Tuning a minibinder against a molybdopterin synthase sulfur carrier subunit

How do you cover exposed aromatic and aliphatic side chains when charged groups, serines and loop backbone lie right beside them? That was the problem posed by this site on the molybdopterin synthase sulfur carrier subunit from Actinomycetes. All structures and outcomes here came from computation, and none from experiment.

Target sequence: MSTSASPDAAVIAVELHYFAAAADAAGRTEERLELPDGATLAGLRELLAGRGLEMARVIGVSSFLVNSVSAPADSLTSLADGDRVDVLPPFAGG

Starting binder, 66 residues: SSEERRAAILASDLKYLKELKERLKKAAEAGDTENYKFIKKLIVEMARWLVERGLSGEVYRILFGD

The two are predicted to dock like this:
Amino acid sequence: MSTSASPDAAVIAVELHYFAAAADAAGRTEERLELPDGATLAGLRELLAGRGLEMARVIGVSSFLVNSVSAPADSLTSLADGDRVDVLPPFAGG
Amino acid sequence: SSEERRAAILASDLKYLKELKERLKKAAEAGDTENYKFIKKLIVEMARWLVERGLSGEVYRILFGD
Repeated sequence: MSTSASPDAAVIAVELHYFAAAADAAGRTEERLELPDGATLAGLRELLAGRGLEMARVIGVSSFLVNSVSAPADSLTSLADGDRVDVLPPFAGG
Repeated sequence: SSEERRAAILASDLKYLKELKERLKKAAEAGDTENYKFIKKLIVEMARWLVERGLSGEVYRILFGD
């Protein structure tokens, strides 16, 4: 008797929004990304930084908002399905 | 092209500025002083960045034109 542990229980989906230099580095302004259940903002940052050198630089200096609330770069709080993550590079001074 | 990408990014940035203005209003209505200060700072920084890139008219219309 299979008790179906839904495959959906093993992943979450987040909505990434990139602005200014972060959008340029990402090659897009928006992205839906599936992550393992239990993923953290810190883990997400590492995943994005791993895409390439330009992304690593931008992610390293960007502020992150989770559902319009600023989150520390090293936050270990789990992201939730449907979370919106805004990636905001420094706007002033380059 | 890179010009099309830059235009798309700036359009997205202008749209986000509109969003921030609405979030600022909601923070004020909720009495959320810390969020209000944070969003106000983002608005000022993003507006300056956009003005420096030639979009002062668009920024003015968003922030003051209702």

Each mutant was compared with the best design up to that point, which I call the template. Swaps were always in the binder, whose first two helices faced the target.

The first mutant was Gly57 to Glu, in helix 3, where glycine had no lasting contact with the target. Predicted affinity was essentially unchanged, and the template stayed. The glutamate found no steady partner either.

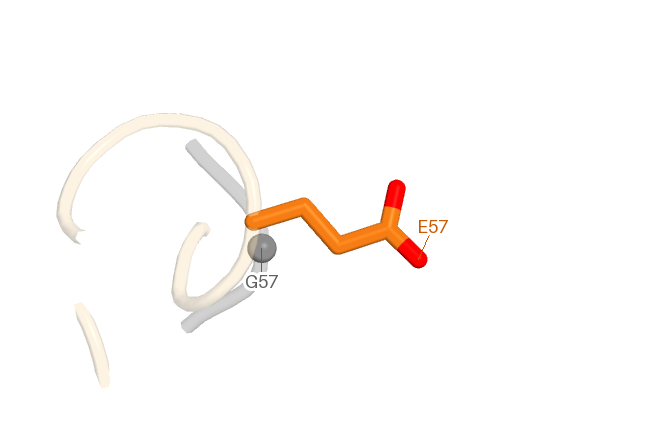
Gly57 to Glu, with old in gray and new in orange; target residues, blue in close-ups, are too distant to appear here. Throughout, dashed lines are the polar contacts of just the one model drawn; a bond that most other predictions lack is treated as absent in the text.

Tyr16 to Ile replaced a helix 1 residue that lay against target Phe19, Asp86 and Leu88 and hydrogen bonded to Asp86. This mutant was expected to be a weaker binder and was dropped. It could not be placed reliably on the target. Isoleucine probably lacked the reach of the ring, and it had no hydroxyl to offer.

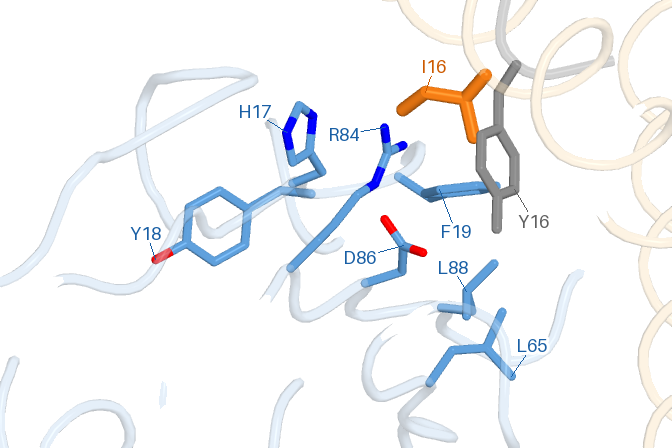
Tyr16 to Ile among target residues including Phe19, Asp86 and Leu88.

In helix 2, Trp49 to Tyr altered a ring resting on target Ala20 and Phe91. Predicted affinity was higher, and this became the template. Tyrosine touched the same residues, so the contacts did not explain the gain, though a smaller ring may have fitted more comfortably.

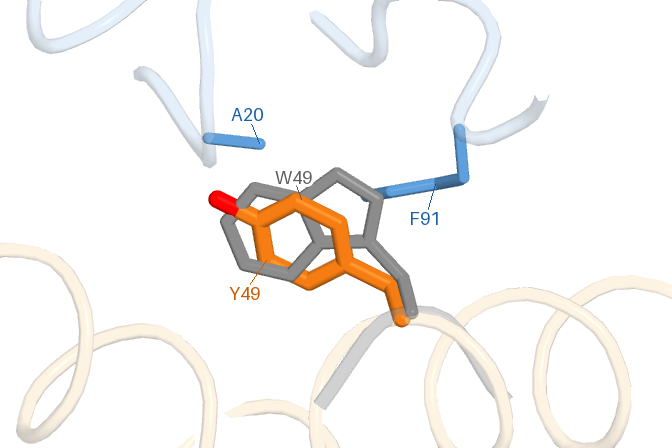
Trp49 to Tyr beside target Ala20 and Phe91.

Asp13 to Thr changed a helix 1 residue that hydrogen bonded to the backbone of target Ala20. By the model, the mutant was far less likely to bind, and Asp13 stayed. No dependable binding arrangement emerged. A backbone hydrogen bond demands precise geometry, which the shorter, branched threonine probably could not supply.

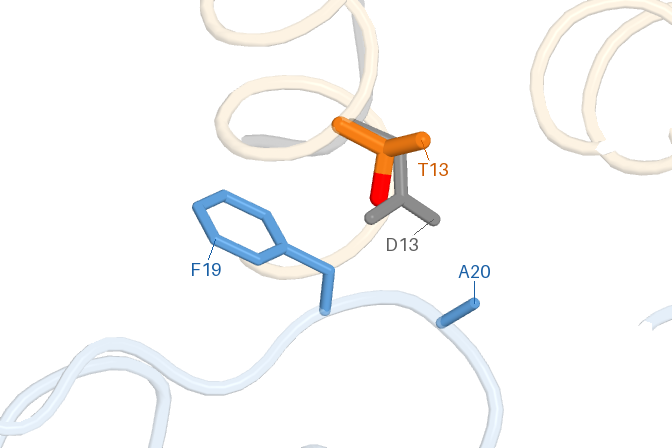
Asp13 to Thr near target Phe19 and Ala20.

Next came Arg23 to Val in helix 1. The arginine touched and hydrogen bonded to target Ser68, formed a salt bridge with Asp86, and sat near the like charge of Arg84. The mutant was expected to be a much stronger binder, so Val23 joined Tyr49 in the template. Valine kept only the packing against Ser68, but helix 2 gained contacts: binder Asn35 now met target Val69 and hydrogen bonded to the Ser70 backbone, while binder Phe38 reached target Ser63. Removing bulk and charge repulsion may have let that helix settle closer, outweighing the lost salt bridge.

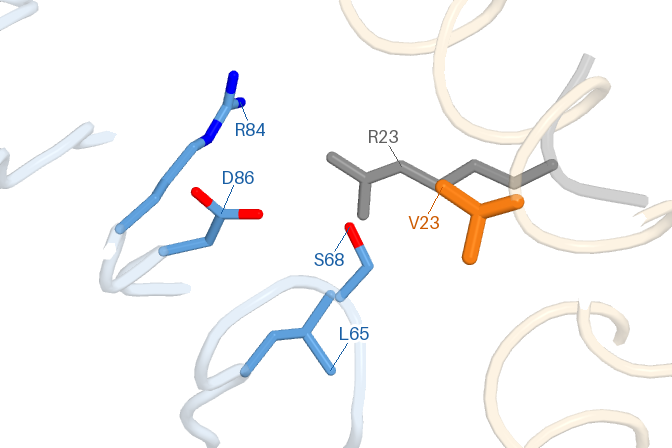
Arg23 to Val with target Leu65, Ser68, Arg84 and Asp86.

Asp13 to Thr was then repeated on the new template, where the aspartate still bonded to the target Ala20 backbone. Predicted affinity was lower, and the swap was discarded. Threonine only grazed target Phe19, the hydrogen bond was gone, and binder Ile9 lost contact with Ala20. This suggested that Asp13 also helped seat the neighboring turn of helix.

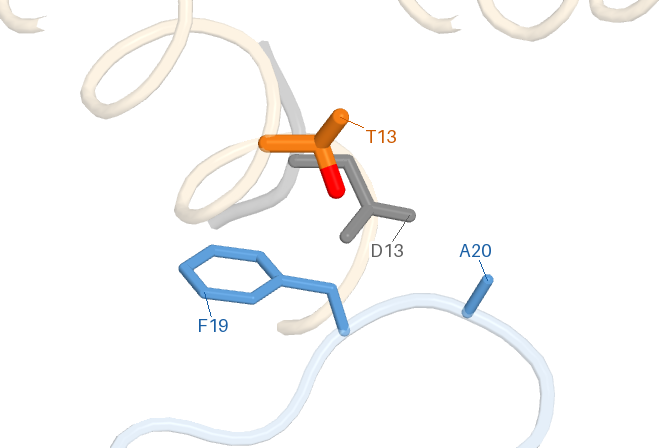
Asp13 to Thr on the updated template, near target Phe19 and Ala20.

Asn35 to Gln lengthened a helix 2 side chain that touched target Val69 and hydrogen bonded to the Ser68 and Ser70 backbone and the Ser70 side chain. The model made this mutant less likely to bind, so Asn35 remained. Glutamine preserved the hydrogen bonds but lost the Val69 contact. Its extra methylene perhaps kept it from lying snugly along the loop.

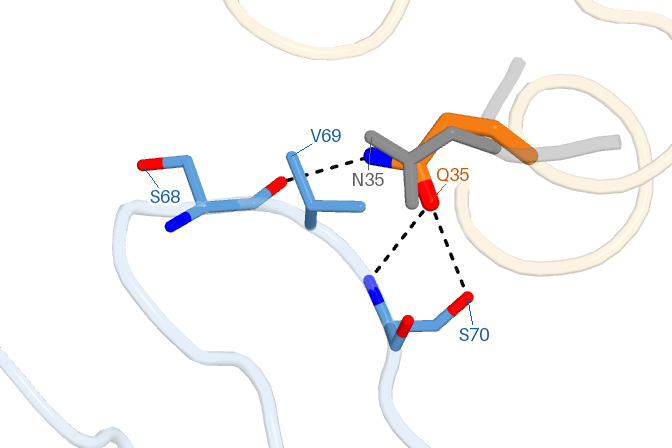
Asn35 to Gln at target Ser68, Val69 and Ser70.

Glu45 to Val removed a charge from a helix 2 residue leaning on target Phe91. Predicted affinity held about level, and the template was unchanged. Valine also touched the ring, presumably standing in for the nonpolar stem of glutamate.

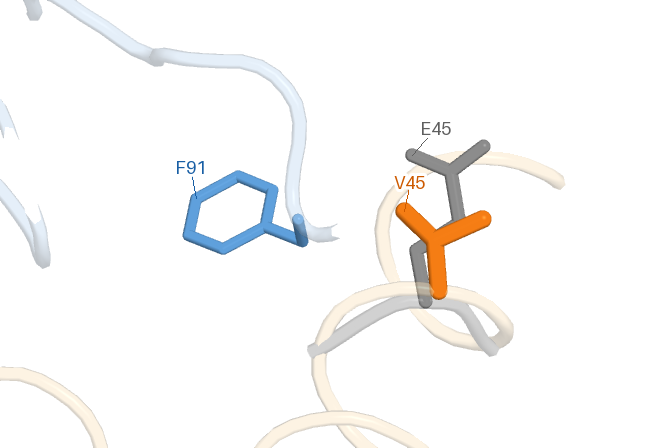
Glu45 to Val next to target Phe91.

Ala8 to Glu added a charge to helix 1 where alanine just brushed target Thr29. The mutant was about as likely to bind, by the model, and was not adopted. Glutamate made equally faint contact, probably leaving its charge in solvent.

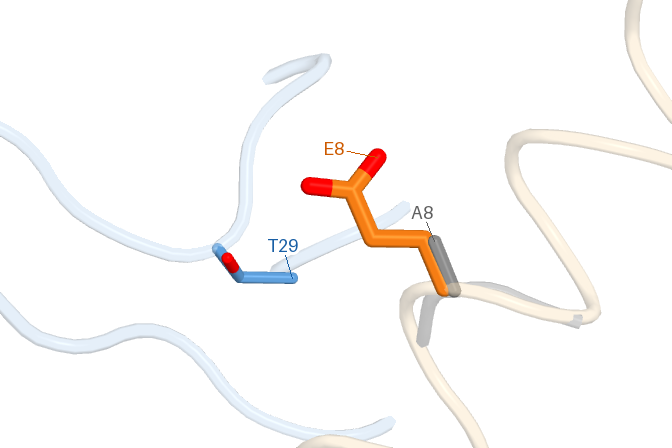
Ala8 to Glu near target Thr29.

Glu45 to Lys reversed the charge of the residue lying against target Phe91. This was expected to be a comparable binder, and Glu45 stayed. Lysine maintained the contact. With acidic, basic and nonpolar residues all faring alike, charge seemed to matter little here.

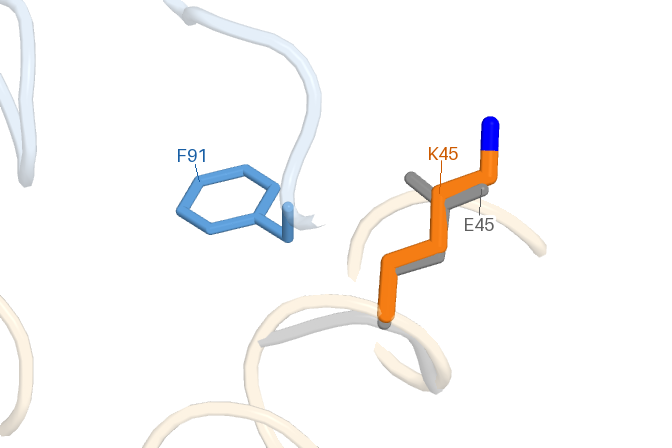
Glu45 to Lys next to target Phe91.

Ile9 to Lys changed a helix 1 side chain nestled against target Ala20, Ala23 and Asp24. Predicted affinity was far lower, and the template stood. The mutant had no trustworthy modelled position. Any attraction between lysine and Asp24 apparently failed to repay the loss of compact hydrophobic packing on the alanines.

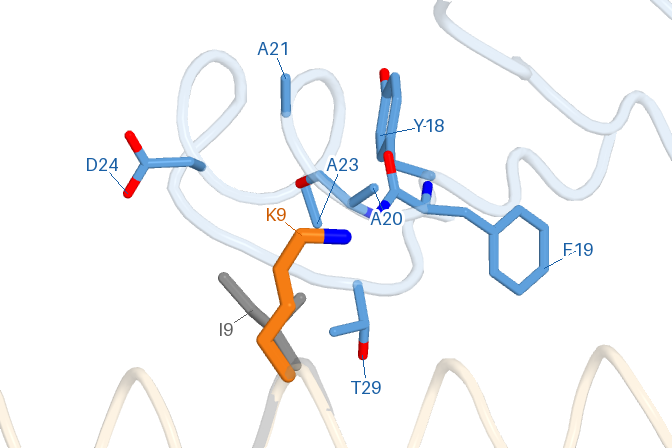
Ile9 to Lys, overlaid on the template's pose, with target residues including Ala20, Ala23 and Asp24.

Ile9 to Glu put the opposite charge at that same Ala20, Ala23 and Asp24 patch. The mutant was expected to be a much weaker binder and was set aside. Its placement was also uncertain. Repulsion from Asp24 may have contributed, but the cost of burying a charge in place of isoleucine would account for both swaps.

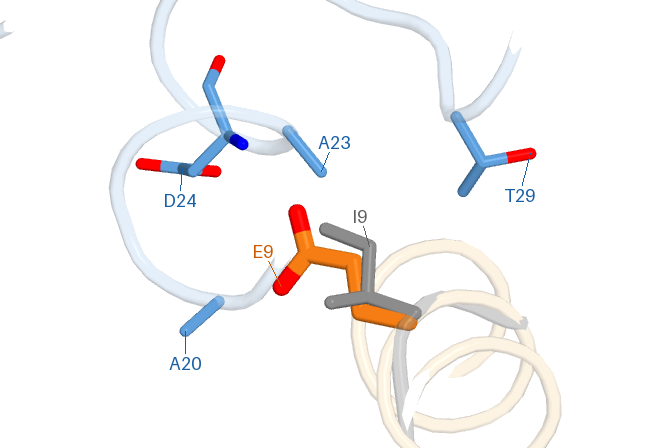
Ile9 to Glu, overlaid on the template's pose, with target Ala20, Ala23, Asp24 and Thr29.

Asn35 to Leu exchanged the amide that engaged target Ser68, Val69 and Ser70 for a hydrocarbon of similar size. By the model, binding was far less likely, and the swap was rejected. Leucine merely skimmed the loop, and binder Ile39 came away from target Leu65. Similar shape was evidently no substitute for hydrogen bonding.

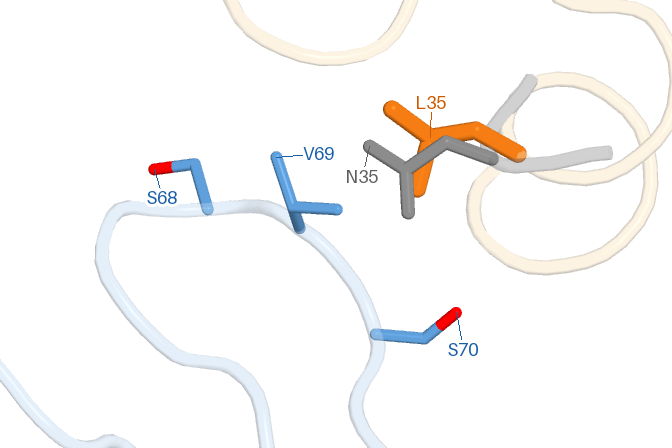
Asn35 to Leu at target Ser68, Val69 and Ser70.

Asn35 to Ile placed a beta-branched residue where asparagine bonded to the target serines and touched Val69. Predicted affinity was much lower, so Asn35 was kept. Isoleucine retained the Val69 contact without the hydrogen bonds, while binder Phe38 lost target Ser63 and binder Ile39 lost target Leu65. Together, the swaps here suggested that asparagine anchored helix 2 by combining hydrogen bonds with a close fit.

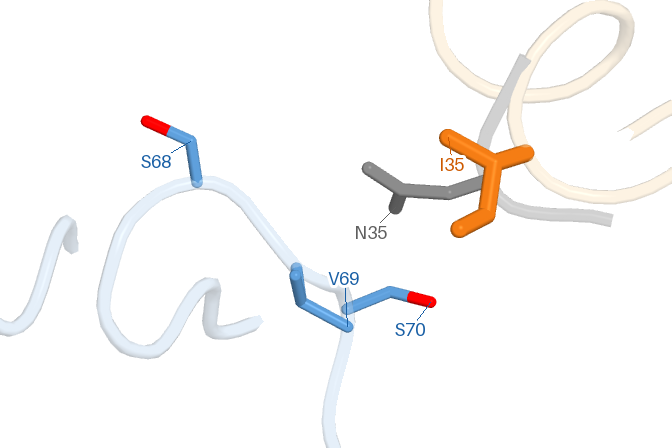
Asn35 to Ile at target Ser68, Val69 and Ser70.

Near the start of helix 1, Arg5 to Asn replaced the salt bridge partner of target Asp24. Predicted affinity scarcely moved, leaving the template as it was. Asparagine made no persistent contact. The bridge was probably worth little, as is common at an interface edge where water competes for both charges.

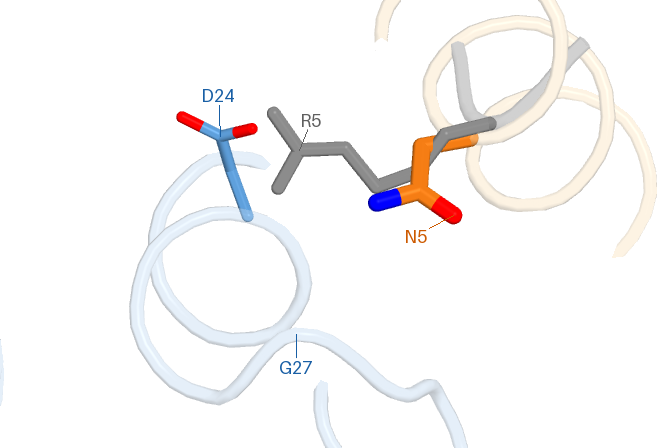
Arg5 to Asn near target Asp24 and Gly27.

Ser12 to Thr added a methyl group to a helix 1 residue touching target Thr29. The mutant was expected to bind about equally well and was not carried forward. Threonine kept Thr29 and also reached target Phe19, but the added contact was apparently too modest to matter.

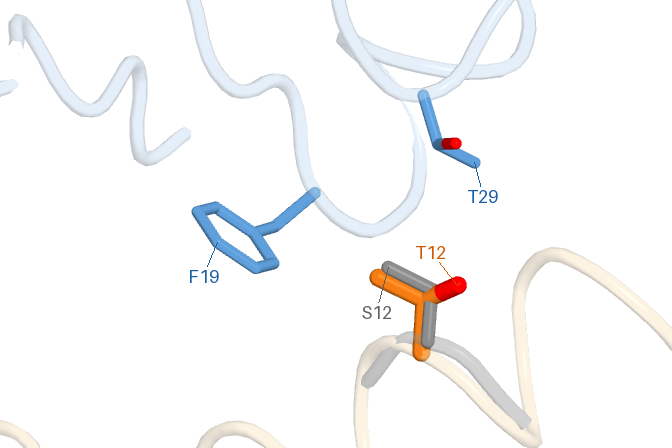
Ser12 to Thr with target Phe19 and Thr29.

Leu42 to Val shortened a helix 2 side chain that met target Leu88 and Phe91. The model found binding about as likely, and Leu42 stayed. Valine held on to Leu88 but no longer reached Phe91, perhaps tolerable because other binder residues already covered that ring.

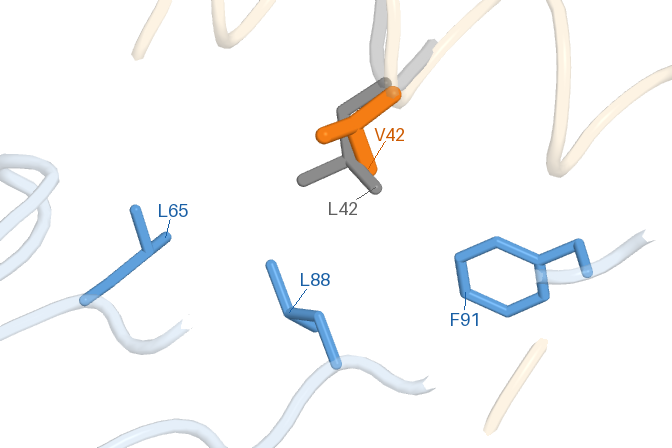
Leu42 to Val with target Leu65, Leu88 and Phe91.

Ile39 to Glu changed a helix 2 residue seated against target Leu65. Predicted affinity was far lower, and Ile39 was retained. Glutamate made only glancing contact with target Leu65 and Ser68, likely because a carboxylate gains little from leaving water for a leucine surface.

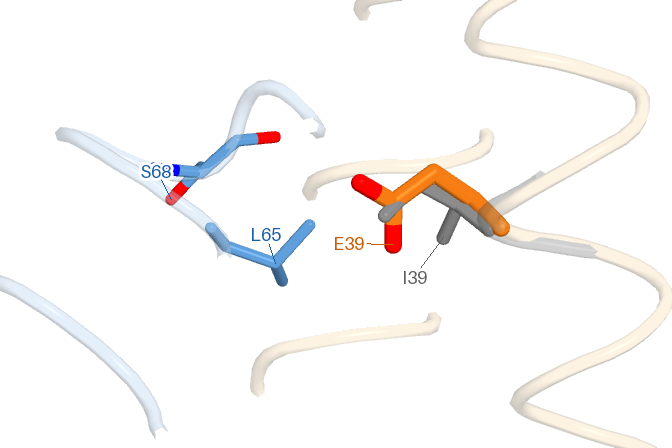
Ile39 to Glu near target Leu65 and Ser68.

The best design overall carried Arg23 to Val and Trp49 to Tyr. It had a confidently modelled interface and was expected to be a much stronger binder than the starting design.

Final sequence: SSEERRAAILASDLKYLKELKEVLKKAAEAGDTENYKFIKKLIVEMARYLVERGLSGEVYRILFGD

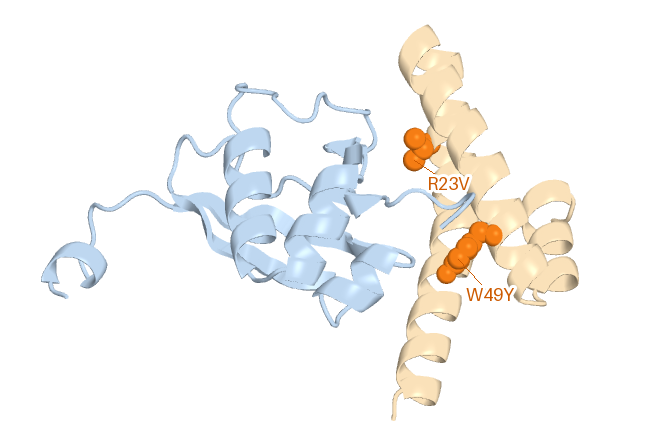
The final complex, with the target pale blue, the binder pale orange, and Val23 and Tyr49 as orange spheres.

For this target, the predictions favored hydrophobic side chains at binder Ile9 and Ile39, facing the target's alanine patch and Leu65, along with Tyr16, whose ring and hydroxyl suited the strand surface around Phe19 and Asp86. They also favored short polar residues, Asp13 and Asn35, for hydrogen bonding to target loop backbone. Valine was preferred to arginine at position 23, near target Arg84, and tyrosine to tryptophan at position 49. Binder positions 5, 8, 12, 42, 45 and 57 tolerated the swaps tried. The things to avoid, by the model, were charge on the hydrophobic anchors, loss of the tyrosine at position 16, and changes in length or chemistry at the residues that bonded to the target's backbone.